Engineer: The target is a DUF47 family protein from Ignisphaera aggregans: MNRTNIVQMLEDTVYKHSRYVERCKIALKRVSQGKKLDKLNEGLSNLAKLSKRLEEILRFISDSLSSKNLSIEEIESIATITFYIYEVSVEEERVIWLKYAKEFSNEQQIEDVNAHLMRLEHLKNVAKEVLDNVEKCSTFLFR

The starting antibody Fv, with heavy (H:) and light (L:) chains each numbered sequentially, is: VH: EVQLVESGGGLVQPGGSLRLSCAASGFTSYFDMDHWVRQAPGKGLEWVASIFLDIYRTYYADSVKGRFTISADTSKNTAYLQMNSLRAEDTAVYYCARSSMFNPFQYWGQGTLVTVSS VL: DIQMTQSPSSLSASVGDRVTITCRASQSISFFLAWYQQKPGKAPKLLIYSASRLQSGVPSRFSGSRSGTDFTLTISSLQPEDFATYYCQQPRYRPSTFGQGTKVEIK

Folding the sequences together gives this model.
Amino acid sequence: MNRTNIVQMLEDTVYKHSRYVERCKIALKRVSQGKKLDKLNEGLSNLAKLSKRLEEILRFISDSLSSKNLSIEEIESIATITFYIYEVSVEEERVIWLKYAKEFSNEQQIEDVNAHLMRLEHLKNVAKEVLDNVEKCSTFLFR
Amino acid sequence: EVQLVESGGGLVQPGGSLRLSCAASGFTSYFDMDHWVRQAPGKGLEWVASIFLDIYRTYYADSVKGRFTISADTSKNTAYLQMNSLRAEDTAVYYCARSSMFNPFQYWGQGTLVTVSS
Amino acid sequence: DIQMTQSPSSLSASVGDRVTITCRASQSISFFLAWYQQKPGKAPKLLIYSASRLQSGVPSRFSGSRSGTDFTLTISSLQPEDFATYYCQQPRYRPSTFGQGTKVEIK
């Protein structure tokens, strides 16, 4: 039960985030062709909410790794999904914010982008922390 | 359960091109990756390229960067390896394989032989 | 790049023998290590994932272990169908890399 709930929640959130990455890519092309800024802004808002949720889930997992018994299967799944977040999800969202900044060069929008890039760096750091904690657990579990 | 079938191998002269296909059957998910692994006659396994089928993010070995292109058609559950500027050292059996995300390769095809010779 | 160094490159053994194959990663790969079996003319088959976890349908005489960056595949009692070439792989960090293989031959 606990493995299914937390692993499933993490995987579902990563999937939704990936969908909004694709939506934002499409919307960025349309804006550069002079169309539909509202769709881009909606997509960016949802993308940011989902990456914030990823960070929240990963912080909970980090606490659970240090204070709860997780099964080997749960640890394996968490490691796999967290590596995907670290390697793929963070970088894809980062690229979207950089492309957004390129299209919109006013000072306020650049400051907003920088805030989002900093938030993504925090997410990447939490993902790294989870991966490091999984390695510590795996050394203990697989000795 | 996934079954993989490669096709498109054959004999080609140096500098030539071939396109390999990997048709998959069975259930897949959005985070599935297709991999190409080659094995020269009498040699070990060498990873060549990988792709996320749904998001199309690609990865290449240095030995093939700029010459090989991996792609996928998710609607056909098929991955492709376009091989250009072929060299004698590209001669190998080419396997396709599948994994979930960056996990080990659980499913393998039977391989297709590529021979690059004058 | 992460080099995977297997030892030995080949060995001869009899049915019933205990066989040990080692694989060393040139840097930390955590537990993300797989073992494959390959018979002549056939595709590789996944035996072990996550350093020590047995893939479904693989006989329990196969086992894997880890000590730091050193990984071991053990066949507790070699059977006739186990004569093959064995490869380790780190599948996660790019570029993905395989060991050079260990050929297990009948004595």

Analyst: Every structure and effect on binding here is computed, not measured.

Engineer: Does binding survive H:Phe31Ser, H:Phe102Met, L:Ser28Asp and L:Tyr93Phe intact?

Analyst: No, it is predicted to weaken greatly. Beforehand, H:Phe31 in CDR-H1 rests on the target's Val14, Tyr15 and Tyr84; target residues carry no prefix. H:Phe102 in CDR-H3 covers Phe83, Tyr84 and Val88, L:Tyr93 meets Phe83, and L:Ser28 grazes Glu135. The variant cannot be placed reliably, so lost aromatic packing is only a possible cause.

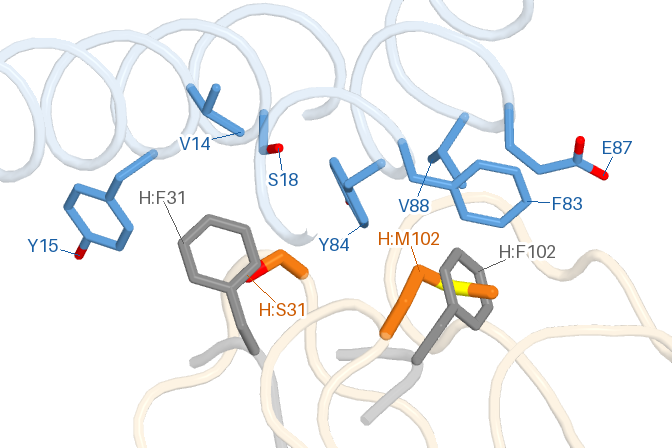
H:Phe31Ser and H:Phe102Met, with old side chains gray, new ones orange, and target residues including Tyr15, Phe83 and Tyr84 blue. Each close-up shows one of several predicted models, with close polar atoms joined by dashes; the discussion ignores those that don't recur across predictions.

Engineer: With H:Met101His, H:Asn103His, L:Ser50Tyr and L:Ser52Val, is binding tightened or loosened?

Analyst: Much loosened, by the look of the prediction. In the starting CDR-H3, H:Met101 lies against Thr80, Ile81 and Tyr84, and H:Asn103 hydrogen-bonds to Thr80. In CDR-L2, L:Ser50 skims Glu76 and Phe142, and L:Ser52 leans on Phe142. The new side chains may fit poorly, but no dependable arrangement emerges to single one out.

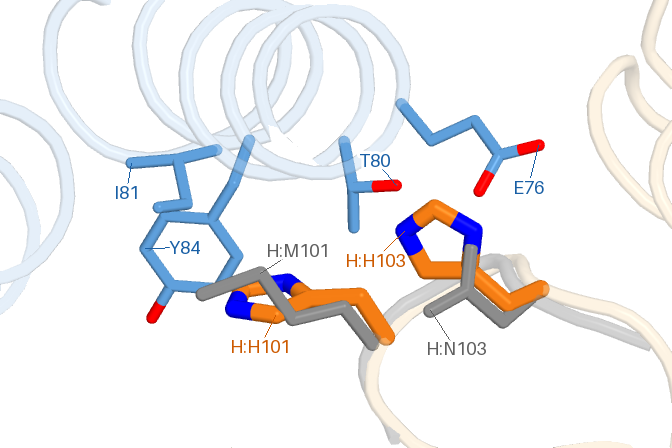
H:Met101His and H:Asn103His overlaid on the earlier pose, near Glu76, Thr80, Ile81 and Tyr84.

Engineer: Is L:Phe31Met affinity-enhancing, affinity-reducing or neutral?

Analyst: Affinity-reducing, as modelled. The CDR-L1 phenylalanine spans Val134, Ser138 and Phe142. Methionine keeps only Phe142 of these and reaches Glu76. L:Ser50 gains a hydrogen bond to Glu76, but H:Phe102 leaves Phe83 and Val88, and H:Asn103 loses its bond to Thr80. Part of the cost may therefore lie in CDR-H3.

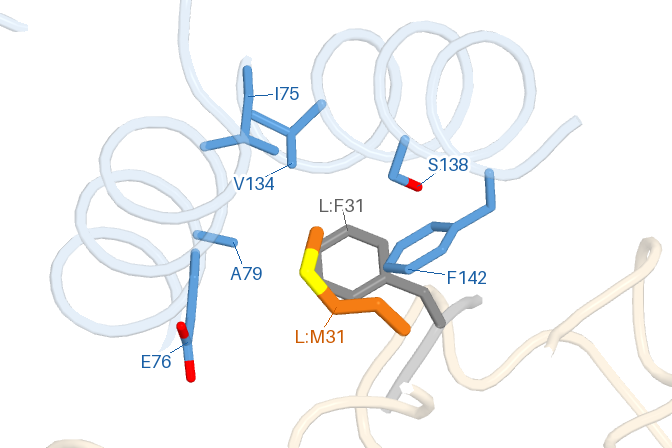
L:Phe31Met, with target residues including Glu76, Val134, Ser138 and Phe142.

Engineer: After H:Phe102Ser, does binding go down?

Analyst: Yes, predicted binding goes down. The ring covers Phe83, Tyr84 and Val88, whereas serine finds no lasting partner. Neighbors rearrange: H:Phe31 trades Tyr15 for Ile81, and H:Met101 loses Tyr84 while gaining a backbone hydrogen bond to Thr80. A small polar side chain probably leaves this hydrophobic patch poorly covered.

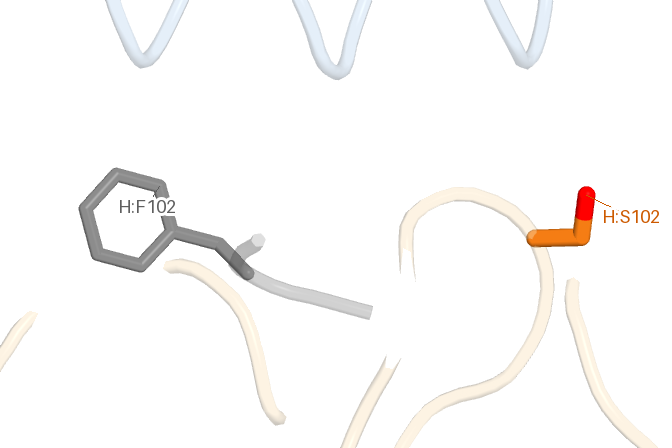
H:Phe102Ser, with the old binder laid onto the new pose and no target residue close enough to draw.

Engineer: Is the H:Phe52Gln variant a weaker or stronger partner?

Analyst: Far weaker, the prediction suggests. This CDR-H2 phenylalanine presses against Tyr84, which glutamine only brushes. A flexible polar amide seems a poor substitute for a flat nonpolar face beside that ring.

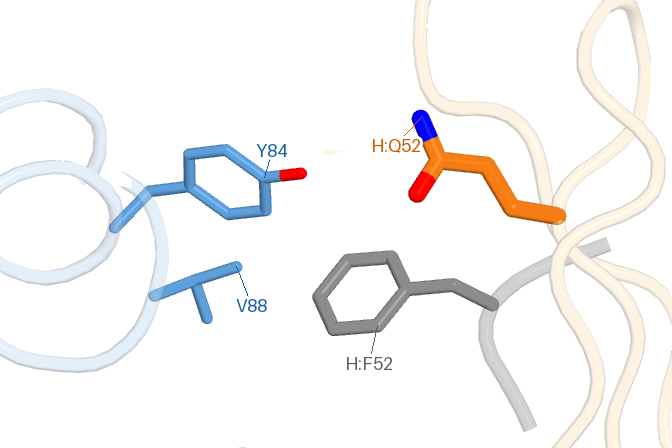
H:Phe52Gln beside Tyr84 and Val88.

Engineer: Does binding survive H:Phe52Tyr intact?

Analyst: No, it is expected to weaken. Tyrosine keeps Tyr84, adds Val88 and hydrogen-bonds to Glu87, while H:Asp54 gains a bond to Tyr84. However, H:Phe31 loses Tyr15, H:Met101 loses Tyr84, and H:Phe102 loses Phe83. Accommodating the hydroxyl may cost more packing than the new bonds repay. The starting sequence remains the best design so far.

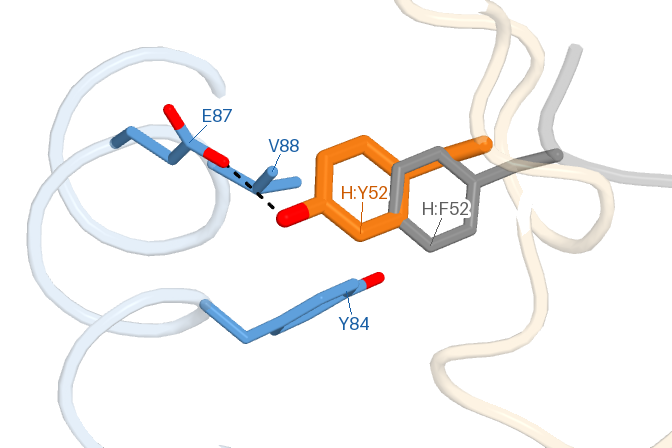
H:Phe52Tyr with Tyr84, Glu87 and Val88.

Engineer: With H:Arg57Ser, is binding tightened or loosened?

Analyst: Tightened, going by the prediction. The CDR-H2 arginine lies on Val88 and forms a salt bridge with Glu92. Serine hydrogen-bonds to Lys25 and Glu92, and the binder shifts. H:Ile55 gains packing against Glu92 and a backbone hydrogen bond to Lys25, and H:Tyr30 reaches Arg19, although H:Met101 leaves Thr80 and H:Phe102 leaves Phe83 and Val88. The shorter side chain plausibly lets the loop settle closer. This replacement is carried forward.

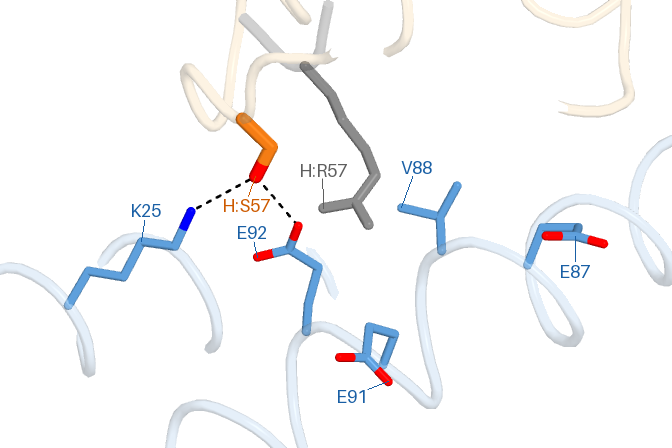
H:Arg57Ser, with target residues including Lys25, Val88 and Glu92.

Engineer: How would you classify a step combining H:Tyr30Asn, H:Ser57Arg, H:Tyr59Asp and L:Tyr93Ile?

Analyst: Strongly affinity-reducing in the model. Arginine recovers its salt bridge with Glu92, but the binder moves and H:Ile55 loses Lys25 and Glu92. H:Asn30 keeps Tyr15 without Arg19, H:Asp59 loses the tyrosine's faint touch on Val88 and Glu92, and L:Ile93 still meets Phe83. Undoing the previous step probably contributes, though its share is not isolated.

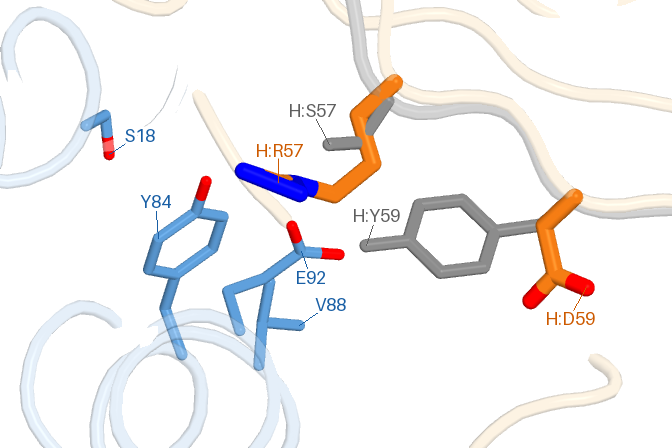
H:Ser57Arg and H:Tyr59Asp near Ser18, Tyr84, Val88 and Glu92, with the old binder laid onto the new pose.

Engineer: Does binding go down after H:Asn103Leu?

Analyst: No, it is predicted to go up instead. In the current pose, neither asparagine nor leucine at this CDR-H3 position engages the target consistently. Nearby, H:Met101 regains Thr80 and gives up Ile81. The contacts do not really explain the gain. H:Leu103 joins H:Ser57 in the best design so far.

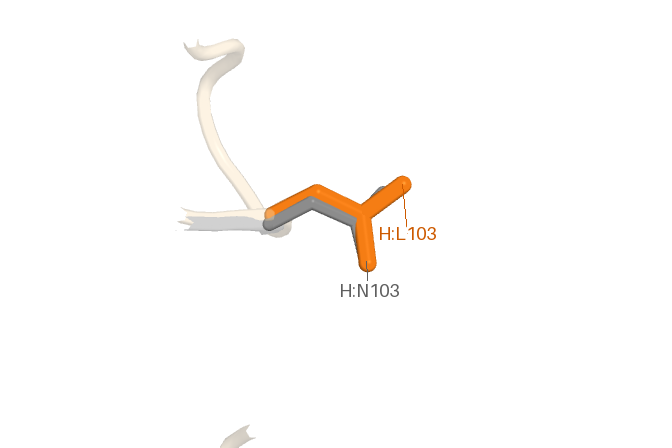
H:Asn103Leu, with no target residue near enough to draw.

Engineer: Does H:Met101Tyr make a weaker or stronger partner?

Analyst: A much weaker one, as computed. Methionine sits against Thr80 and Tyr84. Tyrosine contacts Thr80 and Ile81 and hydrogen-bonds to Glu11, but abandons Tyr84. The binder shifts, separating H:Tyr30 from Arg19, H:Phe52 from Val88, and H:Ile55 from Val21. This site may need a flexible chain rather than a rigid ring.

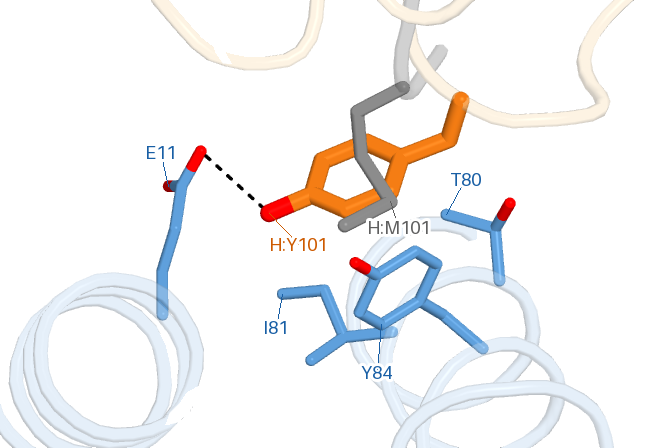
H:Met101Tyr among Glu11, Thr80, Ile81 and Tyr84.

Engineer: Does binding come through H:Ile55Thr intact?

Analyst: No, modelled binding weakens sharply. This CDR-H2 isoleucine nestles against Val21 and Glu92, with a backbone hydrogen bond to Lys25. Threonine merely skims Ser18, Val21, Glu22 and Lys25, and H:Tyr30 loses Arg19. Both side chains branch near the backbone, so isoleucine's extra nonpolar bulk is probably what seats the loop.

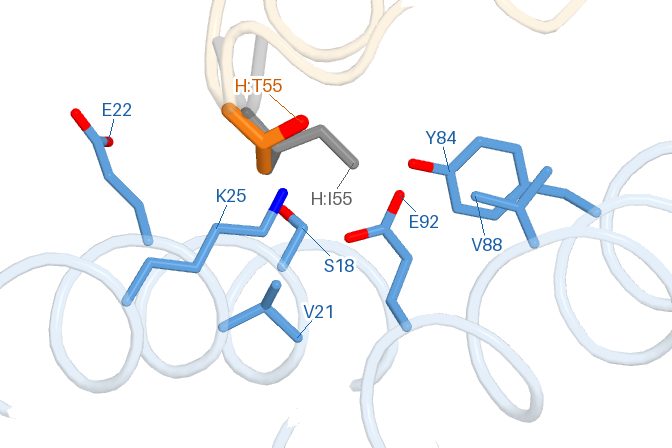
H:Ile55Thr, with target residues including Val21, Lys25 and Glu92.

Engineer: With H:Asp54Asn, L:Ser30Tyr, L:Phe31Met and L:Arg53Ser, is binding tightened or loosened?

Analyst: Tightened, according to the prediction. In CDR-L1, L:Ser30 hardly reaches Glu135, whereas tyrosine lies across Phe83, Leu131 and Glu135 and hydrogen-bonds to Asp132. L:Met31 keeps Ala79 but drops Glu76, L:Ser53 gives up salt bridges with Glu73 and Glu76, and H:Asn54 stays marginal, like the aspartate. H:Tyr30 also gains packing on Glu22 and a bond to the Arg19 backbone.

The new tyrosine is a plausible contributor, offering both a broad face and a hydroxyl, but no variant isolates it. All four replacements are carried forward, including L:Phe31Met, which is unfavorable alone in the starting design.

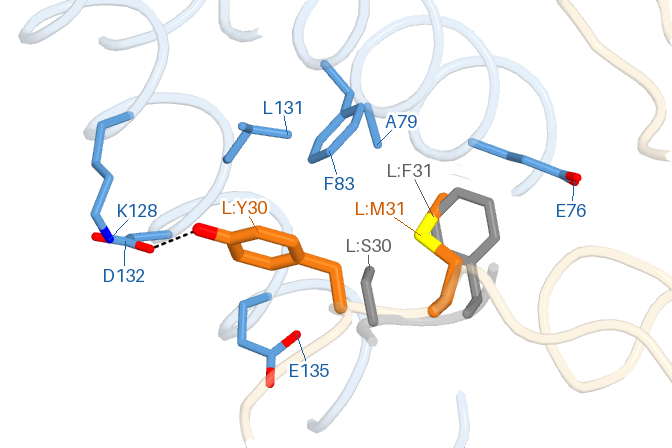
L:Ser30Tyr and L:Phe31Met, with target residues including Ala79, Phe83, Leu131, Asp132 and Glu135.

Engineer: Classify H:Tyr30Val, L:Tyr30Phe, L:Ser50Asn and L:Arg94Leu together: enhancing, reducing or neutral?

Analyst: They reduce predicted affinity. H:Tyr30 lies along Tyr15, Ser18, Arg19 and Glu22, hydrogen-bonding to Glu22 and the backbone of Ser18 and Arg19; valine retains only Tyr15. L:Phe30 keeps the tyrosine's packing and adds Lys128, but cannot bond to Asp132. L:Asn50 loses serine's hydrogen bond to Glu76, and L:Leu94 in CDR-L3 loses a glancing approach to Glu87 and Val88. Lost hydrogen bonds and lost packing could both matter.

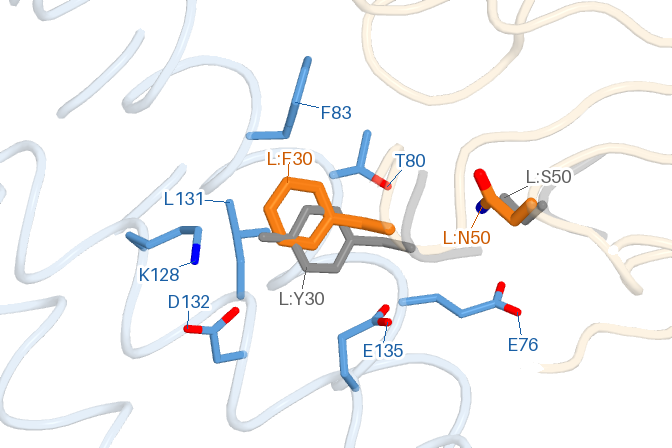
L:Tyr30Phe and L:Ser50Asn, with target residues including Glu76, Phe83, Lys128 and Asp132.

Engineer: After H:Tyr30Phe, H:Ile55Leu, H:Ser57Asp and L:Tyr93Phe, does binding go down?

Analyst: No, it stays about level in the model. H:Phe30 keeps Tyr15, Ser18 and Arg19 without the tyrosine's hydrogen bonds. H:Leu55 moves from Val21 and Glu92 to Glu22, preserving the backbone bond to Lys25. H:Asp57 exchanges serine's hydrogen bonds for a salt bridge with Lys25, but sits near the similarly charged Glu92. L:Phe93 still meets Phe83, while L:Tyr30 loses its bond to Asp132. The replacements may each be mild, or may cancel out. The best design so far is unchanged.

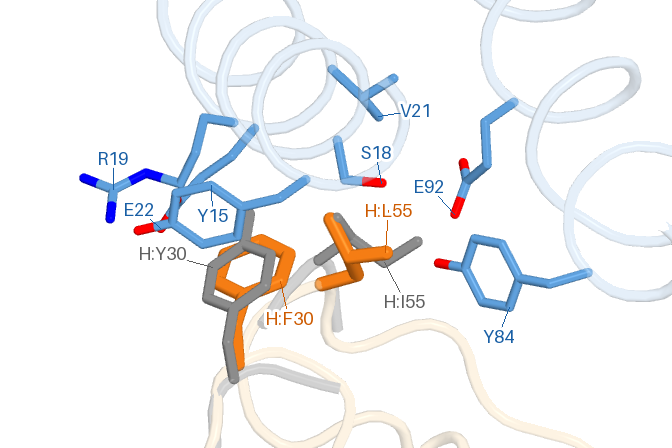
H:Tyr30Phe and H:Ile55Leu, with target residues including Tyr15, Arg19, Val21 and Glu22.

Engineer: Which design is best overall?

Analyst: The one carrying H:Asp54Asn, H:Arg57Ser, H:Asn103Leu, L:Ser30Tyr, L:Phe31Met and L:Arg53Ser. It is predicted to bind far better than the start, with a confidently modelled interface: VH: EVQLVESGGGLVQPGGSLRLSCAASGFTSYFDMDHWVRQAPGKGLEWVASIFLNIYSTYYADSVKGRFTISADTSKNTAYLQMNSLRAEDTAVYYCARSSMFLPFQYWGQGTLVTVSS VL: DIQMTQSPSSLSASVGDRVTITCRASQSIYMFLAWYQQKPGKAPKLLIYSASSLQSGVPSRFSGSRSGTDFTLTISSLQPEDFATYYCQQPRYRPSTFGQGTKVEIK

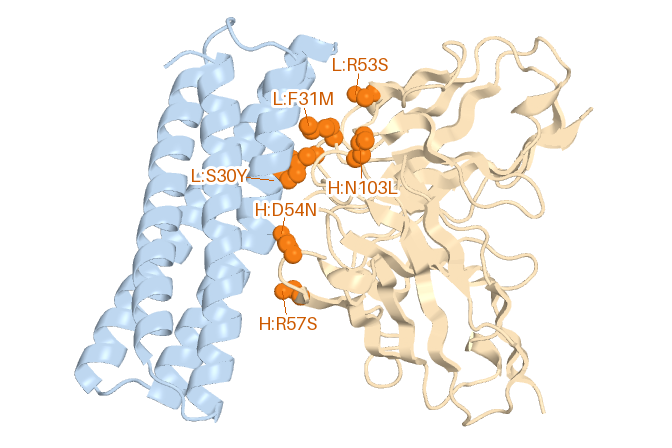
The whole final complex, with the target pale blue, the binder pale orange, and side chains that differ from the start as orange spheres.

Engineer: What does this target want from a binder?

Analyst: The predictions favor nonpolar and aromatic cover over its helices. Around Tyr84, that means phenylalanine at H:31 and H:52 and flexible methionine at H:101, with H:Phe102 ending up nearby against Glu11, Ser77, Thr80 and Ile81. Phe83 is covered by L:Tyr30, L:Phe32, L:Arg92 and L:Tyr93.

They also favor an aromatic ring at H:30 along Tyr15 and Arg19, a bulky aliphatic side chain at H:55, and a short polar one at H:57 between Lys25 and Glu92. Leucine at H:103 helps without steady contact. L:Ser50 pairs with Glu76 and framework L:Arg66 with Glu135, though neither is tested alone.

The predictions disfavor glutamine or tyrosine at H:52, threonine at H:55, arginine at H:57, tyrosine at H:101 and serine at H:102. They also caution against gaining a hydrogen bond or salt bridge at the expense of the surrounding fit.